# Shaping a helical minibinder against AdaA

The target comes from AdaA, a bifunctional transcriptional activator and DNA repair enzyme of the Paenibacillaceae.

Target sequence: MDTELFDKVYESIVNRQPTYDGIYYTGVKTTKIVCRPSCRARTPKRENITLYPNLKSAIRDGFRPCKRCKPETPGTLNPDAMLAAQVDAIISANYTSALTLSSLADQLAISPYHLQRTYKRVTDRTPIERLHQVRLKEAKFLLADRKLTISGIALSVGYKHASHFAVWFREQTGLSPTAYRAAIQSNAESRTD

Starting minibinder, 63 residues: SDFFKEGSAIMQQFQEADGDKRIERRLYRELQRLLRRAQRAGDKAVVIWIKLHMEIVQNAIAQ

Predicted starting complex, target first:
Amino acid sequence: MDTELFDKVYESIVNRQPTYDGIYYTGVKTTKIVCRPSCRARTPKRENITLYPNLKSAIRDGFRPCKRCKPETPGTLNPDAMLAAQVDAIISANYTSALTLSSLADQLAISPYHLQRTYKRVTDRTPIERLHQVRLKEAKFLLADRKLTISGIALSVGYKHASHFAVWFREQTGLSPTAYRAAIQSNAESRTD
Amino acid sequence: SDFFKEGSAIMQQFQEADGDKRIERRLYRELQRLLRRAQRAGDKAVVIWIKLHMEIVQNAIAQ
Repeated sequence: MDTELFDKVYESIVNRQPTYDGIYYTGVKTTKIVCRPSCRARTPKRENITLYPNLKSAIRDGFRPCKRCKPETPGTLNPDAMLAAQVDAIISANYTSALTLSSLADQLAISPYHLQRTYKRVTDRTPIERLHQVRLKEAKFLLADRKLTISGIALSVGYKHASHFAVWFREQTGLSPTAYRAAIQSNAESRTD
Repeated sequence: SDFFKEGSAIMQQFQEADGDKRIERRLYRELQRLLRRAQRAGDKAVVIWIKLHMEIVQNAIAQ
């Protein structure tokens, strides 16, 4: 499995999102139990899972179906989960651009109301909240590089104005971008003997 | 948008195939052709989505 794809599915497992339910099955190596990705019974460590494209493959490898999430119960690919995956693909490709609920809905040829309702039901997040999560992860990564200006980072994650980025970043993390960078710096220096 | 509809239809057939390797291999080739069309069109989001689903089908075939 591609590392990028594995990371996306694992993120959904940790967050108990149904995004990949019916698409992948989580084989937990330590218990030999196979679950739906959204299973609430446990959150396995990354190194302790194998992702299967179908339940038969997991059973063939000796995993037993989880009694809590019952992945063996017959089901079809959830059209709502497929829509959520499409939204996630658009966000991953375009998070540096001005994405709106309306522009996402236009790309998918559905109403903004239908998009927001469906995505929230599947993921417990709005599409815009997911966009913010993606941008925040990238912003934190870029802030570790002292050579990058706050204004440059703001642009790199889709904010035209550094002041708007700073307000938003503080709302998400409790720290200004500058304070966050300083905190990372201080921790790195304290580890040096 | 038309690429997403085409890809979704392929994945519906994959689900209906219920592990039939001959059908799964055919659908993988259909996804490959769709990927090339999406790449030529410059549709980055659809390319990401198709590659995700090609991996799903490829893993099923390997089992």

The site on the target centres on a helical stretch from M82 to N94, with Q107 and L108 nearby and loop residues such as T19, I23, T76 and L77 around it. Every structure and effect on binding described here is a computed prediction, not a measurement. Each variant changes the binder's running best, initially the starting design, which has no reliable placement on the target.

## Binder helices 1 and 3

The first variant is F4L, in helix 1, where the phenylalanine has no assignable target partner. The predicted effect is negative. The binder's placement stays uncertain, so contacts cannot explain the result.

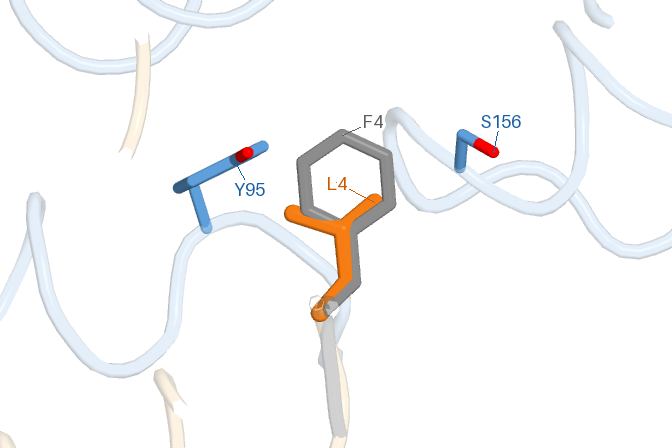
F4L near target Y95 and S156, with the old side chain gray, the new one orange and target residues blue. Throughout, dashed lines are the polar contacts of just the one model drawn; the text follows the consensus of the predictions, so the two can differ.

A45Y puts a large aromatic ring in helix 3, replacing an alanine that also has no defined partner. This is expected to hurt. Again there is no dependable interface to interpret, and the starting design stays.

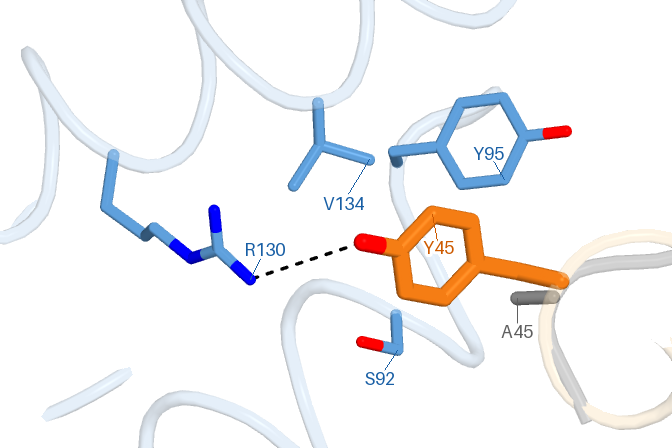
A45Y with target S92, Y95, R130 and V134.

W49F trims another unplaced helix 3 residue from an indole to a phenyl ring. The modelled interaction gets stronger, and this becomes the running best. The binder now settles with F49 against target M82, A85, Q86 and A89. The two alanines probably form a shallow nonpolar floor that fits phenylalanine better than the bulkier tryptophan.

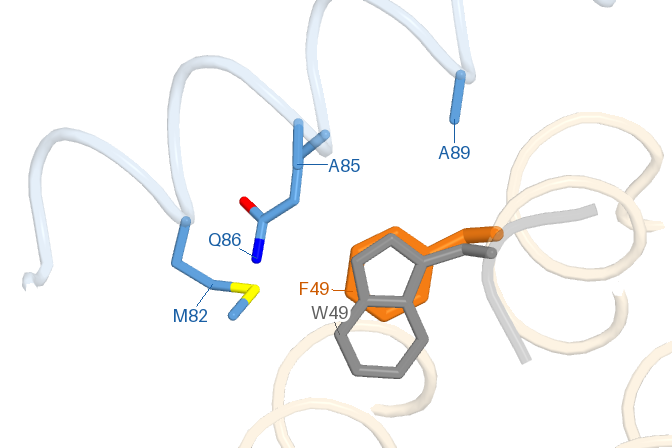
W49F with target M82, A85, Q86 and A89.

F4M/H53L replaces a phenylalanine now resting on target Q86, I90 and L108, and a helix 3 histidine with no lasting contact. The pair is predicted to boost binding and is carried forward. M4 keeps target Q86 and I90, while L53 grazes target M82. A flexible methionine may fit more easily, or leucine may suit the nonpolar surroundings, but neither can take the credit alone.

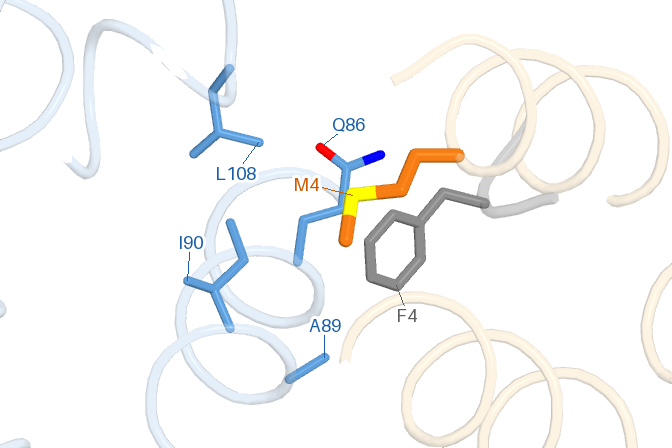
F4M with target Q86, A89, I90 and L108.

## Along the target's central helix

In I48L/L52Q, the original isoleucine lies against target A89, S92 and A93, and the leucine just reaches target T19. The predicted effect is strongly negative. The binder no longer docks reliably, perhaps because altered branching at 48 spoils the fit, or because 52 becomes polar.

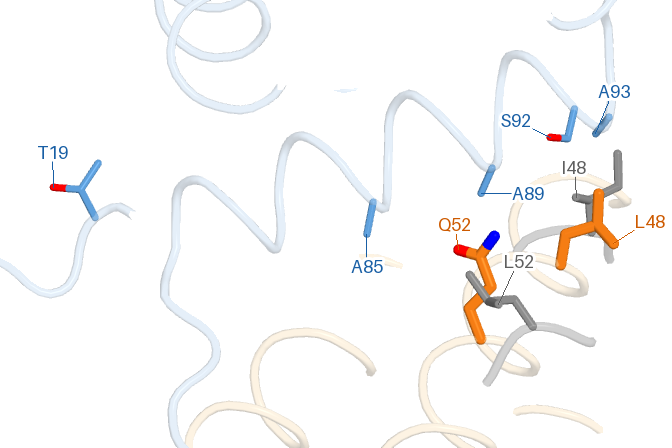
I48L/L52Q with target T19, A85, A89, S92 and A93.

L52E changes only that leucine at the edge of target T19. It is predicted to diminish binding. Glutamate finds no consistent partner, suggesting that even this light contact is better served by a nonpolar side chain.

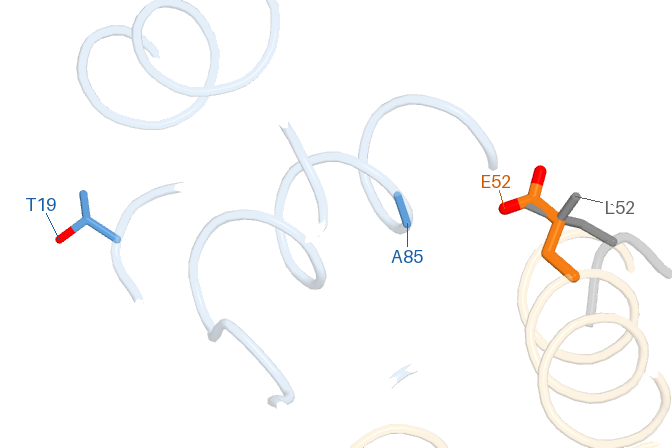
L52E with target T19 and A85.

S8F/A45S alters a helix 1 serine that touches target M82 and hydrogen-bonds to target Q86, plus the alanine now against target I90. The modelled interaction gets much weaker, and the placement becomes uncertain. A phenyl ring cannot supply serine's hydrogen bond and may crowd the interface, though A45S could also contribute.

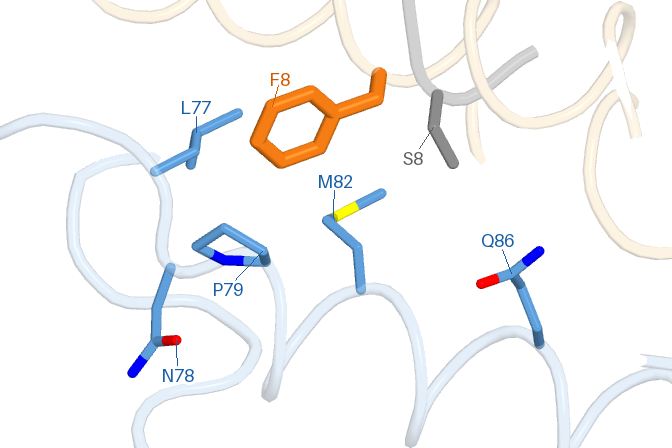
S8F with target L77, N78, P79, M82 and Q86.

F14W/A45S repeats the change opposite target I90 while enlarging a helix 1 phenylalanine that has no regular contact. This is expected to hurt considerably. W14 gains no partner, and S45 still meets target I90. A hydroxyl against that hydrocarbon side chain could penalize both variants containing A45S, but neither isolates it.

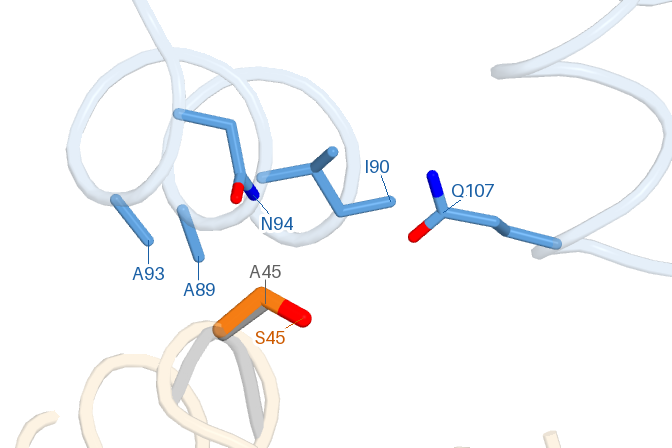
A45S with target A89, I90, A93, N94 and Q107.

L53T/Q63F replaces the leucine brushing target M82 and the terminal glutamine resting on target P53. Binding is predicted to diminish sharply, and no dependable docking remains. Threonine is more polar than leucine and a poorer helix former, which may matter, although the terminal change could share the blame.

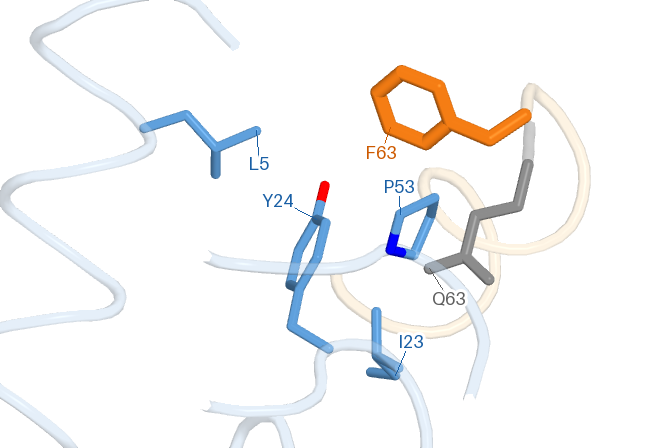
Q63F with target L5, I23, Y24 and P53.

## The two ends of binder helix 1

M4S shortens the side chain covering target Q86 and I90. The predicted effect is large and negative. S4 only skims target Q86, and binder S8 loses its hydrogen bond to that residue. Methionine's nonpolar reach probably steadies this end of the helix, holding the neighbouring polar contact in register.

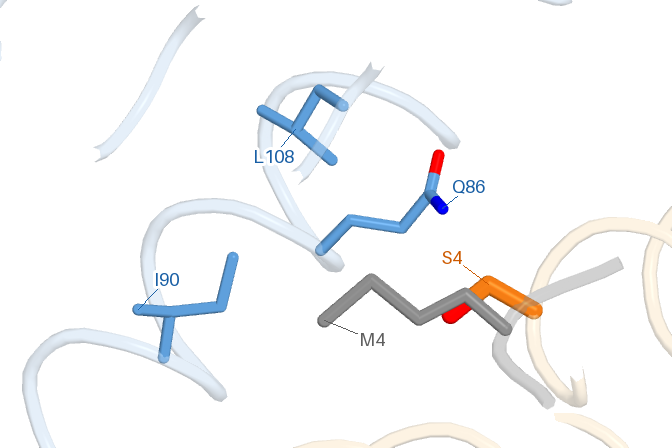
M4S with target Q86, I90 and L108.

Toward the other end, Q15R replaces a glutamine lying against target G75. The change is expected to help and joins the running best. R15 lies along target T76, L77 and N78 and hydrogen-bonds to the L77 backbone. The binder shifts, so its I56 leaves target I23 and its Q63 leaves target P53. Arginine's length and hydrogen-bond donors plausibly secure the loop well enough to outweigh those losses.

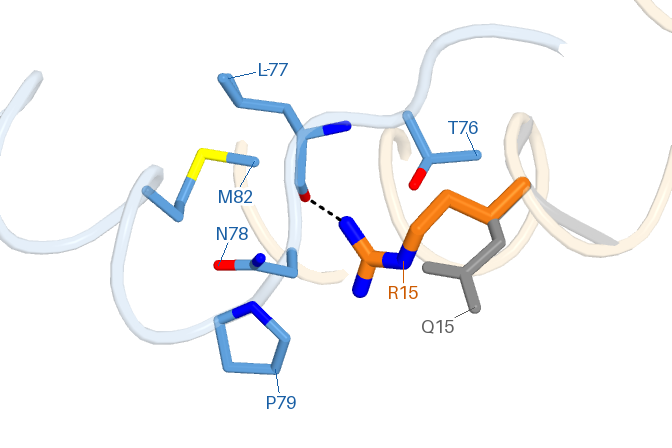
Q15R with target T76, L77, N78, P79 and M82.

## The contact face of binder helix 3

F49L/Q63S removes the ring sitting on target M82, A85 and Q86 and shortens the now unengaged terminal glutamine. The modelled interaction gets far weaker. L49 keeps the same partners and S63 brushes target T73, so the contacts alone do not explain the loss. Leucine may cover the patch less fully than a flat ring, but its effect is not isolated.

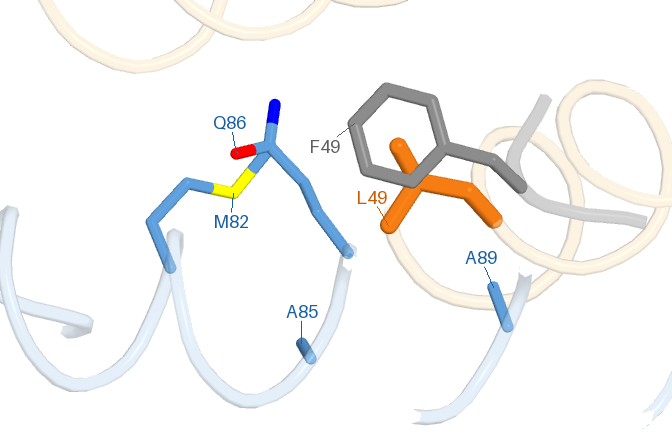
F49L with target M82, A85, Q86 and A89.

L53R introduces a charge where leucine now nestles against target M82. It is expected to hurt badly. The binder loses its defined placement, probably because a charged group is costly to bury beside methionine. That fits the earlier variant containing L53T.

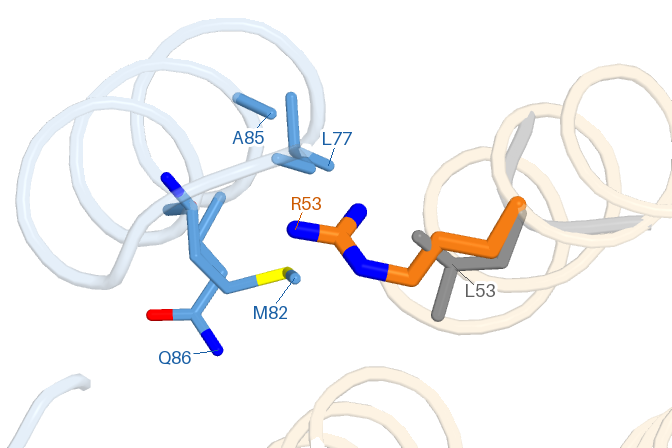
L53R with target L77, M82, A85 and Q86.

A45V/I48V enlarges the alanine facing target I90 and shrinks the isoleucine on target A89, S92 and A93. Together they are predicted to diminish binding greatly, and docking becomes unreliable. Both positions remain nonpolar, so shape is the likely problem: crowding at 45, a gap at 48, or both.

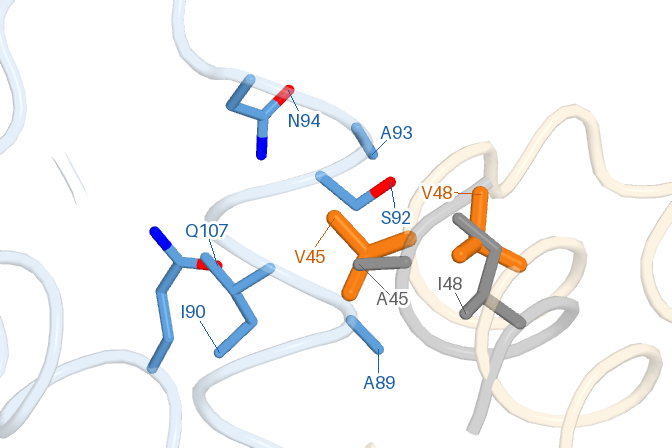
A45V/I48V with target A89, I90, S92, A93, N94 and Q107.

F49T changes only the phenylalanine on target M82, A85 and Q86. The predicted effect is severely negative, with no settled placement left. A small polar side chain presumably cannot cover this patch. Of the residues tried here, phenylalanine appears to fit best.

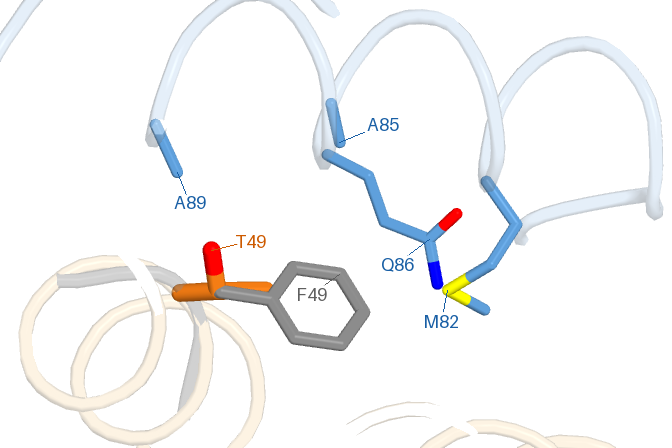
F49T with target M82, A85, Q86 and A89.

## The rim and the polar contacts

D18G/V46S changes a loop aspartate and a helix 3 valine, neither in sustained contact with the target. The modelled interaction gets stronger, and both changes are kept. The new residues make no sustained contact either, but binder F14 now rests on target T76. The effect seems indirect, perhaps a freer loop letting helix 1 settle, and cannot be assigned to either change.

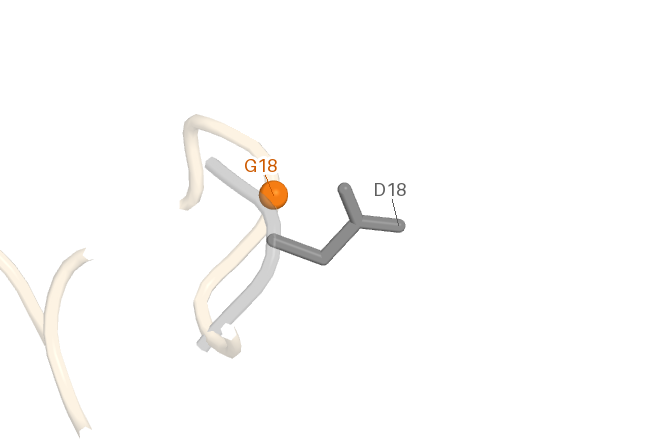
D18G, with no target residue near enough to be drawn.

D2N/S8T neutralizes a helix 1 aspartate that has no target partner and adds a methyl group to the serine bonded to target Q86. Predicted binding is essentially unchanged, so the running best stays. T8 retains the hydrogen bond and also touches target M82, suggesting that the hydroxyl matters more than the extra packing.

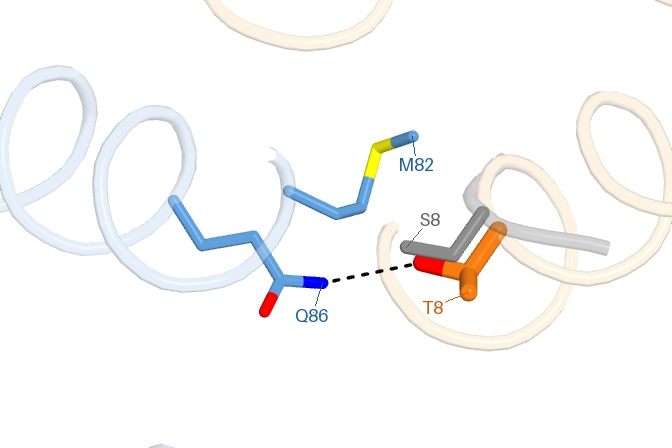
S8T with target M82 and Q86.

## The whole interface

The best design overall carries F4M/Q15R/D18G/V46S/W49F/H53L. Its modelled interaction is far stronger than that of the start, and its interface is confidently predicted.

Final sequence: SDFMKEGSAIMQQFREAGGDKRIERRLYRELQRLLRRAQRAGDKASVIFIKLLMEIVQNAIAQ

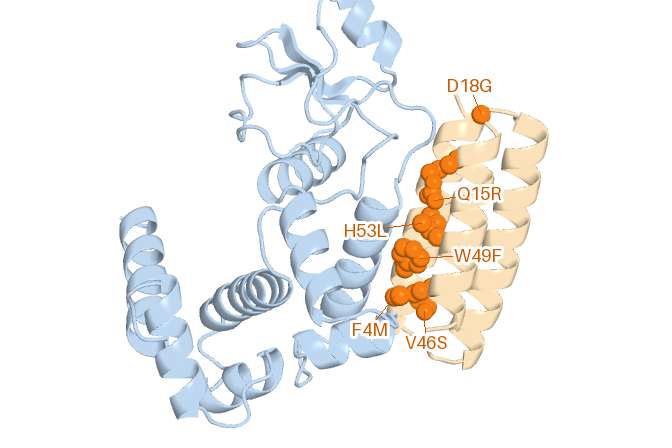
The final complex, with the target pale blue, the binder pale orange and side chains that differ from the start as orange spheres.

The predictions favor a closely fitted nonpolar face against the target's central helix. On the binder, that means a phenyl ring at 49 over target M82, A85 and Q86, isoleucine at 48 over target A89, S92 and A93, and a small alanine at 45 against target I90. The preferences at 45 and 48 rest mostly on paired changes. From helix 1, a long nonpolar M4 covers target Q86 and I90, while binder M11 meets target M82.

Around this core, the predictions favor a small hydroxyl side chain at 8 for target Q86, arginine at 15 for the backbone of target L77, and leucines at 52 and 53. Binder F14 rests on target T76. Positions never varied complete the final model: binder S1 forms a backbone hydrogen bond with target Q107, binder I56 touches target I23 and L77, and binder N59 also meets target I23.

The changes to avoid, by these predictions, are shrinking binder position 4 to serine, replacing the phenyl ring at 49 and putting charge at 52 or 53. Bulk at 8 or 45, a hydroxyl at 45 and even conservative reshaping at 48 also look risky.